Antibody Fv variants against glutaredoxin from Sedimenticola

Target, glutaredoxin (the sequence may be one domain of it): MQIELFSSPGCGRCGETAALLEELVLDLDRADIHWRLVDVIEELDYAVALGVLATPAIAIGGRLVHTGAPGRRRLRELIEEAGDG
Starting antibody Fv, heavy chain (HC) and light chain (LC): VH: QVQLKESGPGLVAPSQSLSITCTVSGFPFSQYIYHWVRQPPGKGLEWLGVILRTGFPLYNSALMSRLSINRDNSKSQVFLKLNSLQTDDTAIYYCARLGVQGRGYLKYWGQGTLVTVSA VL: DIQMTQSPASLSASVGETVTITCRASENIGEYLAWYQHKQGKSPQLLVYNASDLGEGVPSRFSGSGSGTQFSLKINSLQPEDFGSYYCQHADLSSYTFGGGTKLEIK

Structure prediction before any mutation:
Amino acid sequence: MQIELFSSPGCGRCGETAALLEELVLDLDRADIHWRLVDVIEELDYAVALGVLATPAIAIGGRLVHTGAPGRRRLRELIEEAGDG
Amino acid sequence: QVQLKESGPGLVAPSQSLSITCTVSGFPFSQYIYHWVRQPPGKGLEWLGVILRTGFPLYNSALMSRLSINRDNSKSQVFLKLNSLQTDDTAIYYCARLGVQGRGYLKYWGQGTLVTVSA
Amino acid sequence: DIQMTQSPASLSASVGETVTITCRASENIGEYLAWYQHKQGKSPQLLVYNASDLGEGVPSRFSGSGSGTQFSLKINSLQPEDFGSYYCQHADLSSYTFGGGTKLEIK
């Protein structure tokens, strides 16, 4: 499972979301869960292809699942739902 | 066993920059995040920032305009740079790593390196 | 930013006494609080995490309690090695803040 956090230089809530995501992934401690930061400016075509309209935004498995800064419970739900395949 | 070691300049003049390297051994470096903490003489501990596994840094808001934290997974190293030094930046600088449970607590600490900012 | 207010700033006690150090957060931080011991010339040592869980190898005379905005570290039957400085820390990746510290001195 790959989680992608979309970020931009002017994103006021991206740091908070990155910290929350990192903490949750560390807490889950699953070798099959990885995440990366996506700079929207550097990967603009990819961000547009996924429908990213604002940052922060979260994609899981190459699919946009959240726009905005989710809370801890919501972010955990998104990750767990994606793993229920 | 987990080991962290800070290497810094010792003495630096005001208005210049300090650079400190934390070298880490005894575990898979790329799987962890790393913190910087300092202690000015006669004062308490001050958190400076953290570098996430992705290379995204988070900084103490009071210092973020002067502070840069980076990591190099291929060298098992974390770097601290503090610009526009003042004499009150004199401190023992520590790097630290989280415990295995992934909470935001600092289980493993380096020995610290003293940096003195003096004319 | 979350502020951590620690009290007392200094404390004198004798070996064998029981002491309590408190930490207050400026907003609700749940259980995301750690306690550290820091002795002169040494690196800080983790004592408590998640507000109440003892760190590895930490003697059972140490205990942490609290949640939300109010937290305490209790040290039963002080030993000579317990004198030094103690710090609380908000231990959440979104905001890391140490308390001002408590210097515990031998009476």
């Amino acid at each position: 499972m790959q989680i992608e956090l979309f970020s931009s230089p002017g994103c006021g809530r991206c740091g908070e979301t990155a910290a929350l995501l990192e903490e949750l992934v560390l807490d889950l401690d699953r070798a099959d869960i990885h995440w990366r930061l996506v700079d929207v400016i550097e990967e603009l075509d990819y961000a547009v292809a996924l429908g990213v309209l604002a940052t922060p935004a979260i994609a899981i498995g190459g699919r946009l699942v959240h726009t905005g800064a989710p809370g801890r419970r919501r972010l955990r739900e998104l990750i767990e739902e994606a793993g229920d395949g | 066993q987990v080991q962290l070691k800070e290497s810094g300049p010792g003495l630096v003049a005001p208005s210049q920059s300090l650079s400190i390297t934390c070298t880490v051994s005894g575990f898979p470096f790329s799987q962890y995040i790393y913190h910087w903490v300092r202690q000015p003489p006669g004062k308490g501990l001050e958190w400076l920032g953290v570098i996430l596994r992705t290379g995204f840094p988070l900084y103490n808001s009071a210092l973020m305009s002067r502070l840069s934290i980076n990591r190099d997974n291929s060298k098992s190293q974390v770097f601290l740079k503090l610009n526009s030094l003042q004499t009150d930046d004199t401190a023992i600088y520590y790097c630290a790593r989280l415990g295995v449970q992934g909470r935001g607590y600092l289980k493993y600490w380096g020995q610290g390196t003293l940096v003195t900012v003096s004319a | 930013d979350i502020q951590m207010t620690q009290s007392p700033a200094s404390l004198s006690a004798s070996v064998g006494e029981t002491v309590t150090i408190t930490c207050r957060a400026s907003e609700n931080i749940g259980e995301y609080l750690a306690w550290y011991q820091h002795k002169q010339g040494k690196s800080p040592q983790l004592l408590v995490y998640n507000a109440s869980d003892l760190g590895e190898g930490v003697p059972s005379r140490f205990s942490g309690s609290g949640s939300g905005t109010q937290f305490s570290l209790k040290i039963n039957s002080l030993q000579p090695e317990d004198f030094g400085s103690y710090y609380c820390q908000h231990a959440d990746l979104s905001s890391y803040t140490f308390g001002g510290g408590t210097k515990l001195e031998i009476k």

Glutaredoxins are small proteins that carry out thiol-disulfide exchange. The site considered here lies mostly on helices of the target, with Gly15, Glu16, Ala18, Ala19, Leu20, Glu22, Glu23, Val25, Leu26, Asp27 and Arg72, and partly on strands, with Trp35 and Leu37. It is a mixed surface: small and greasy residues sit among several acids and one prominent base, Arg72. Antibody residues are numbered sequentially along each chain.

The structures, and every effect on binding described below, were computed by a prediction model; none was measured in a laboratory.

In the starting design, CDR-H2 covered much of the site. HC Leu52 lay against target Ala18, Glu22 and Trp35, HC Phe56 against Gly15, Ala18 and Leu37, and HC Leu58 against Gly15 and Ala19. HC Arg53 formed a salt bridge with Glu22. From the other CDRs, HC Ile33 met Glu22 and Leu26, HC Arg103 paired with Asp27, LC Asp92 paired with Arg72, and LC Leu93 touched Ala19, Glu22 and Glu23. This design was the first current lead.

1. The first variant carried HC L52I, in CDR-H2. The mutation was expected to hurt, so the starting design stayed the current lead. HC Leu52 had rested on target Ala18, Glu22 and Trp35; for Ile52 the model gave no placement reliable enough to read contacts from. Since both side chains are nonpolar and equal in size, the different branching of isoleucine may be what suited this spot less well.

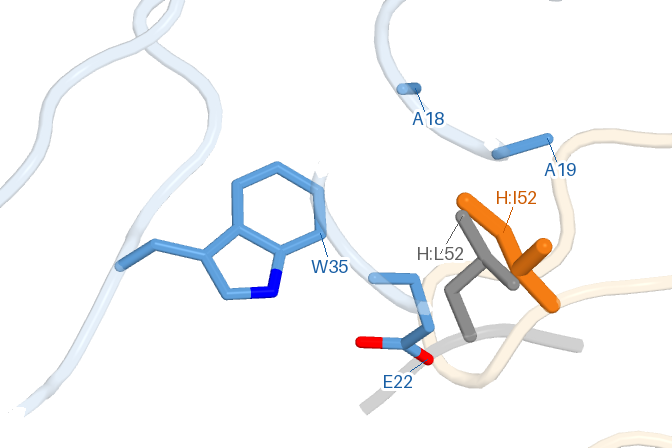
HC L52I beside target Ala18, Ala19, Glu22 and Trp35, with the old side chain in gray, the new one in orange and target residues in blue. Each close-up shows one of several predicted models, with close polar atoms joined by dashes; only those that persist from model to model count as bonds in the text.

2. Next came HC F56T, also in CDR-H2. Predicted affinity decreased, and the variant was set aside. HC Phe56 had been in contact with target Gly15, Ala18 and Leu37, whereas the position of Thr56 could not be modelled with confidence. A likely reason is polarity: threonine brings a hydroxyl to a place where the phenylalanine had met nonpolar neighbors.

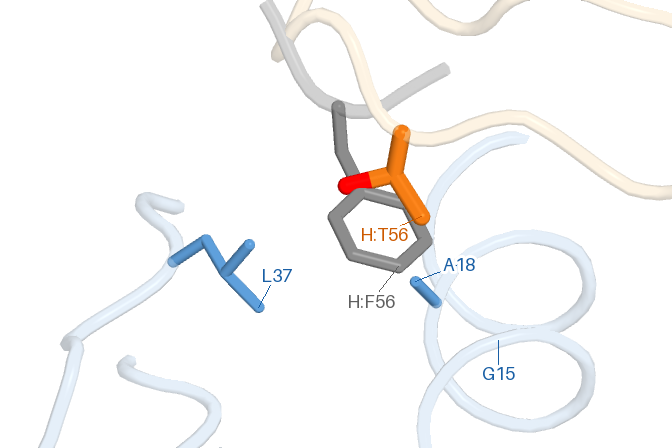
HC F56T beside target Gly15, Ala18 and Leu37.

3. At the neighboring CDR-H2 position 54, the mutation was HC T54V. Predicted affinity increased, and this variant became the current lead. HC Thr54 had touched target Trp35 and Arg36; Val54 kept both contacts and added Leu37. Replacing a hydroxyl with a methyl group probably suited the nonpolar surfaces of Trp35 and Leu37 better.

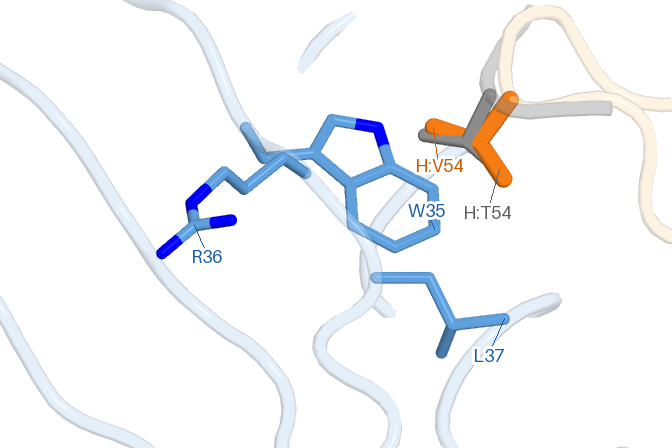
HC T54V beside target Trp35, Arg36 and Leu37.

4. The same position was then changed from valine to tryptophan, HC V54W. Here predicted affinity fell sharply, and Val54 was retained. The contacts of Val54 with target Trp35, Arg36 and Leu37 had no trustworthy counterpart in the new model. Tryptophan is nonpolar enough for these neighbors but far larger than valine, so a lack of room is the probable cause.

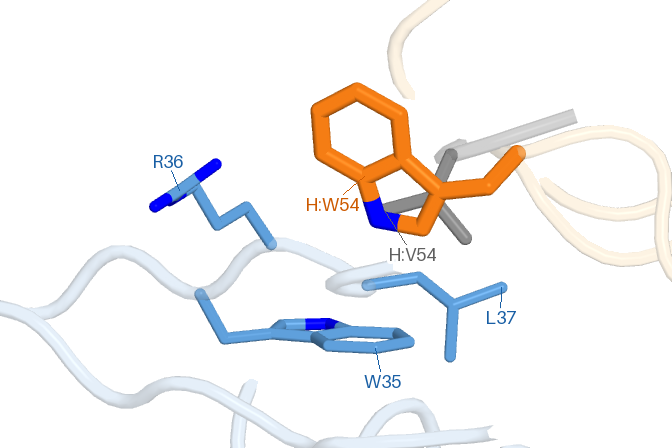
HC V54W beside target Trp35, Arg36 and Leu37.

5. In CDR-H3, the variant carried HC Q101V. Predicted affinity stayed about level, and the current lead was kept. HC Gln101 had only grazed target Asp27, and Val101 did no more. With so little contact on either side of the change, swapping a polar side chain for a nonpolar one probably had little to act on.

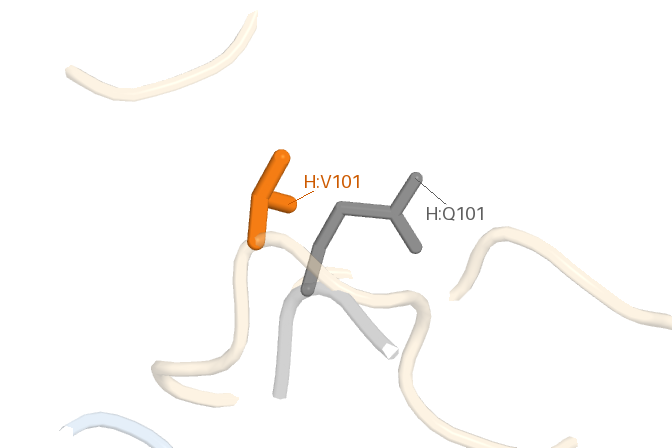
HC Q101V, with no target residue close enough to be drawn.

6. HC R53H returned to CDR-H2. The mutation was expected to hurt and was not carried forward. HC Arg53 had a salt bridge with target Glu22, a hydrogen bond to it from the Arg53 backbone, and packing against Glu22 and Leu26. His53 still hydrogen-bonded to Glu22 and now leaned on Trp35, but the salt bridge was gone. A new hydrogen bond from the backbone of LC Leu93 to Glu23 did not make up the difference. Weaker charge pairing with Glu22 is the likeliest explanation, because histidine is mostly uncharged at neutral pH.

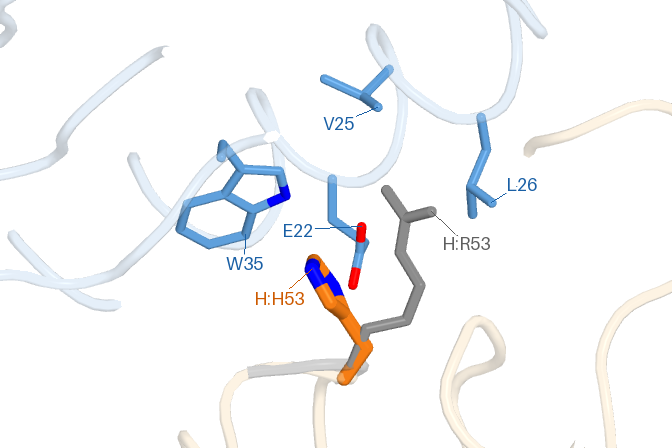
HC R53H beside target Glu22, Val25, Leu26 and Trp35.

7. Position 54 of the heavy chain was tried again, this time with HC V54S. A large drop in predicted affinity followed, so Val54 remained in the current lead. The valine's contacts with target Trp35, Arg36 and Leu37 could not be compared with those of Ser54, which had no dependable modelled position. Serine is small enough to fit, which points to its polar hydroxyl as the probable problem.

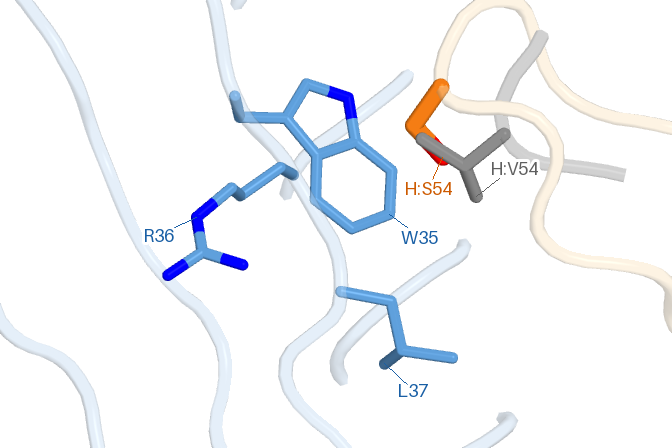
HC V54S beside target Trp35, Arg36 and Leu37.

8. The light chain was changed in CDR-L1 with LC E31N. Predicted affinity was practically unchanged, and the current lead stood. Neither Glu31 nor Asn31 held a lasting contact with the target. Removing a negative charge here seems to have mattered little, presumably because the residue sits away from the interface.

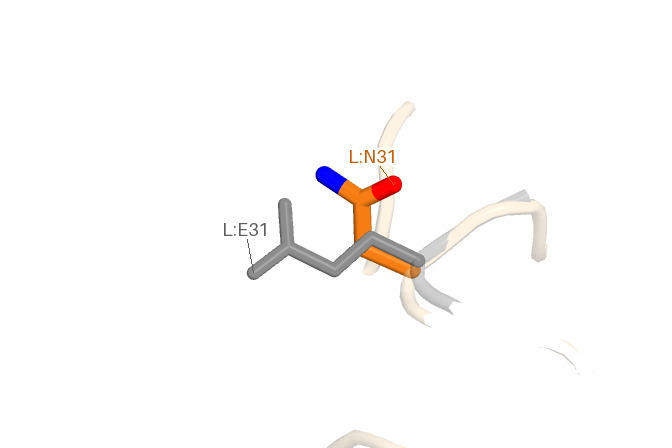
LC E31N, with no target residue close enough to be drawn.

9. HC L58F enlarged a nonpolar side chain in CDR-H2. Predicted affinity fell by a wide margin, and Leu58 was kept. HC Leu58 had sat against target Gly15 and Ala19, two very small residues, while Phe58 could not be placed with confidence. The phenylalanine ring was probably too bulky for a position that leucine had filled.

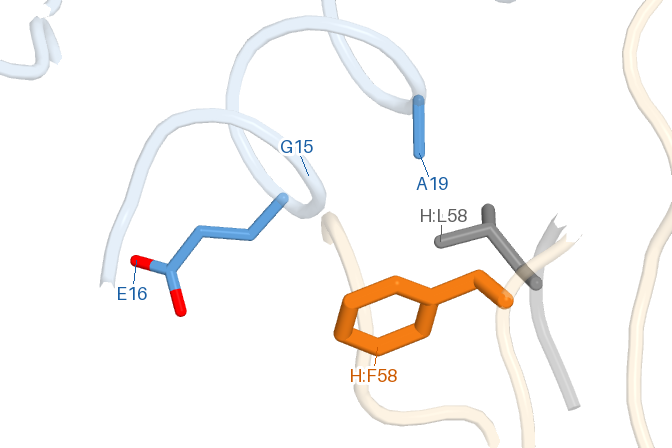
HC L58F beside target Gly15, Glu16 and Ala19.

10. In CDR-L3, the mutation was LC D92W. It was expected to hurt, and the variant was dropped. LC Asp92 had paired with target Arg72, though it also sat near the like-charged Glu23. Trp92 packed against both residues but could form no salt bridge, and LC Leu93 exchanged its contact with Glu23 for one with Leu20. Losing the negative charge opposite Arg72 likely cost more than the added aromatic surface returned.

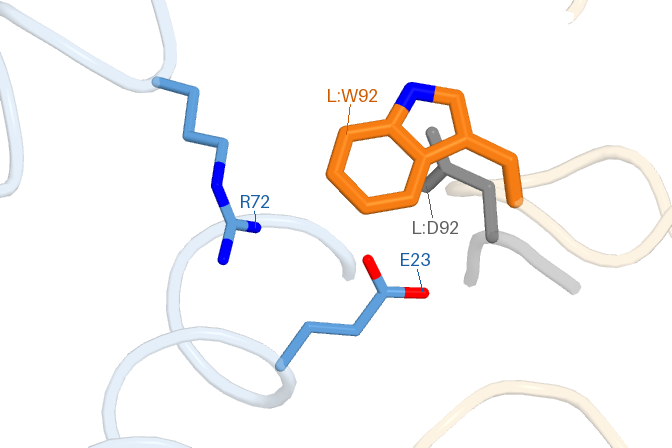
LC D92W beside target Glu23 and Arg72.

11. The adjacent CDR-L3 residue was altered by LC L93P. Predicted affinity rose strongly, and this variant became the current lead. LC Leu93 had touched target Ala19, Glu22 and Glu23; Pro93 kept Ala19 and Glu23, gave up Glu22, and reached Glu16 and Leu20. Around it, LC Tyr96 gained a hydrogen bond to Glu23, LC Asp92 no longer sat close to that acid, and HC Leu52 took up the contact with Ala19 that HC Leu58 released. The compact, nonpolar proline probably suited Ala19 and Leu20, though how much each surrounding shift contributed cannot be separated.

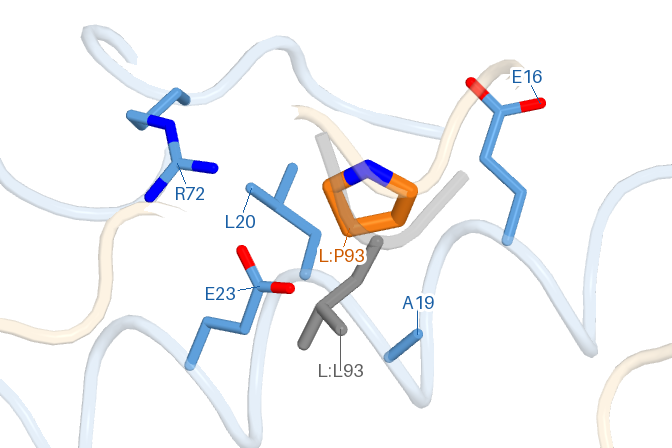
LC L93P beside target Glu16, Ala19, Leu20, Glu23 and Arg72, with the old binder laid onto the new pose.

12. HC G104R placed a long, charged side chain in CDR-H3. Predicted affinity decreased, and Gly104 was retained. HC Gly104 had made only slight contact with target Glu23. Arg104 formed a salt bridge with that acid, yet it also came near the like-charged Arg72, and two contacts disappeared elsewhere: HC Leu52 with Ala19, and the hydrogen bond of LC Tyr96 to Glu23. The new pairing apparently did not repay the repulsion and the disturbance around it.

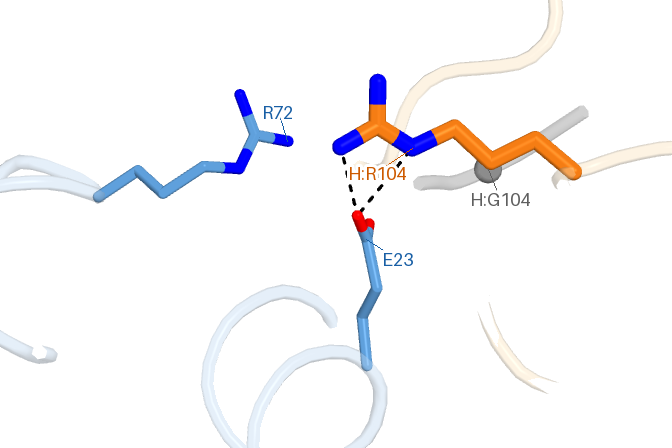
HC G104R beside target Glu23 and Arg72.

13. Position 54 came up once more, with HC V54A. The mutation was expected to help, and the variant became the current lead. In the preceding lead, HC Val54 had touched only target Trp35, and Ala54 kept no lasting contact at all. HC Leu58 gained one with Glu16. The contacts explain this result only in part; alanine is smaller than valine and still nonpolar, so it may simply have sat more easily beside the target.

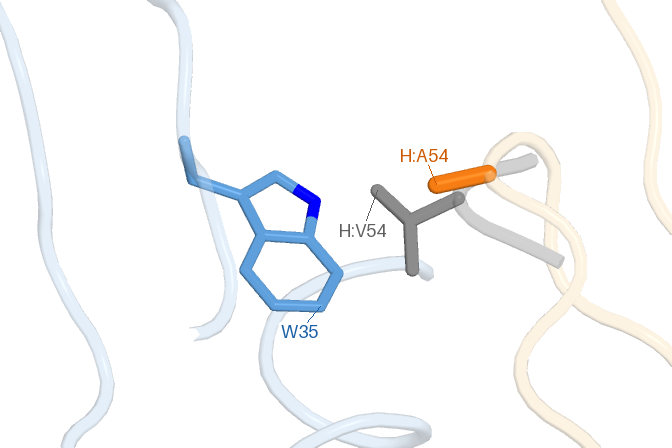
HC V54A beside target Trp35.

14. The CDR-H1 variant carried HC I33N. Predicted affinity dropped heavily, and Ile33 stayed in place. HC Ile33 had packed against target Glu22 and Leu26, and no reliable position emerged for Asn33. A polar amide is a poor replacement for a nonpolar side chain next to Leu26, which probably accounts for the loss.

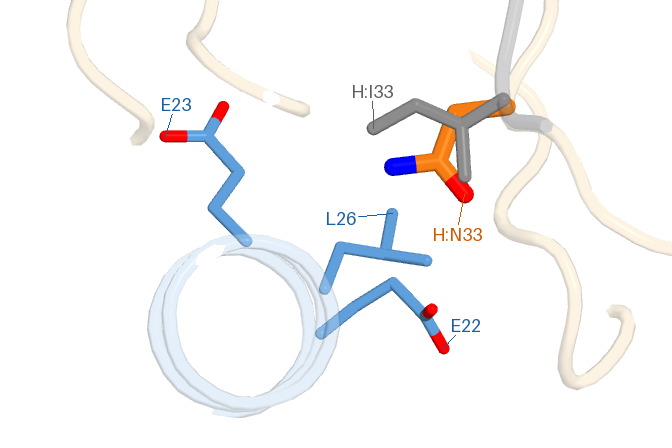
HC I33N beside target Glu22, Glu23 and Leu26.

15. LC Y32K changed CDR-L1 where it met the target's base. The mutation was expected to hurt badly and was rejected. LC Tyr32 had lain against target Arg72; Lys32 instead put a second positive charge near it. Contacts with Glu16 from HC Leu58 and LC Pro93 were also lost. Charge repulsion, together with the missing aromatic ring, is the probable cause.

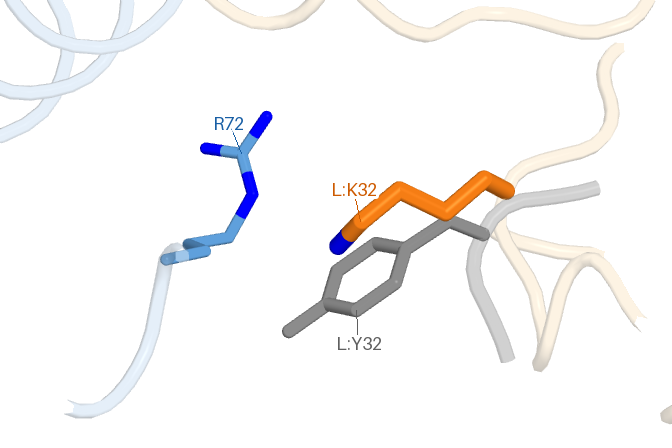
LC Y32K beside target Arg72.

16. HC F56V tested another side chain at position 56 of CDR-H2. Predicted affinity was about the same, so the current lead kept Phe56. In this lead HC Phe56 touched only target Leu37, and Val56 preserved that contact. Both side chains are nonpolar, which may be all that Leu37 required here.

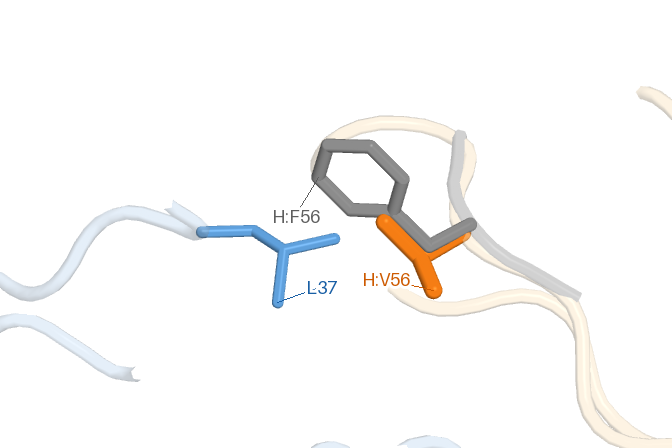
HC F56V beside target Leu37.

The best design overall was therefore the variant from paragraph 13, which differs from the start by HC T54A and LC L93P. Its predicted affinity was far higher than that of the starting design, and its modelled interface is moderately confident.

Final design, HC and LC: VH: QVQLKESGPGLVAPSQSLSITCTVSGFPFSQYIYHWVRQPPGKGLEWLGVILRAGFPLYNSALMSRLSINRDNSKSQVFLKLNSLQTDDTAIYYCARLGVQGRGYLKYWGQGTLVTVSA VL: DIQMTQSPASLSASVGETVTITCRASENIGEYLAWYQHKQGKSPQLLVYNASDLGEGVPSRFSGSGSGTQFSLKINSLQPEDFGSYYCQHADPSSYTFGGGTKLEIK

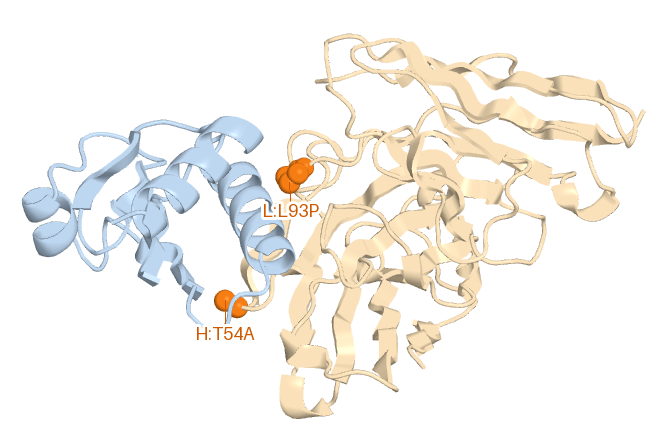
The whole final complex, with the target in pale blue, the binder in pale orange and the side chains that differ from the start as orange spheres.

What this target wants from a binder, as far as the predictions go, is a nonpolar CDR-H2 and CDR-H1 surface framed by well-placed charges. They favored leucine at HC 52, beside target Ala18, Ala19, Glu22 and Trp35, and leucine rather than phenylalanine at HC 58, near Gly15 and Glu16. HC 33 called for a nonpolar side chain against Leu26. At HC 56 a nonpolar residue facing Leu37 was enough: valine matched phenylalanine, while threonine, tried in an earlier lead, did not. HC 54 favored small and nonpolar. Alanine ranked above valine and valine above threonine, while serine and tryptophan both fell far below valine.

Charge mattered most where it had a clear partner. The predictions favored arginine at HC 53 opposite Glu22 and aspartate at LC 92 opposite Arg72. HC Arg103 also paired with Asp27, but that position was never varied. Near Arg72, an aromatic tyrosine at LC 32 was preferred, and added positive charge was best avoided there, as lysine at LC 32 and arginine at HC 104 both suggest. Proline at LC 93 gave a large predicted gain beside Ala19 and Leu20, although neighboring contacts shifted with it. HC 101 and LC 31 made little or no contact, and the single change tried at each had almost no predicted effect.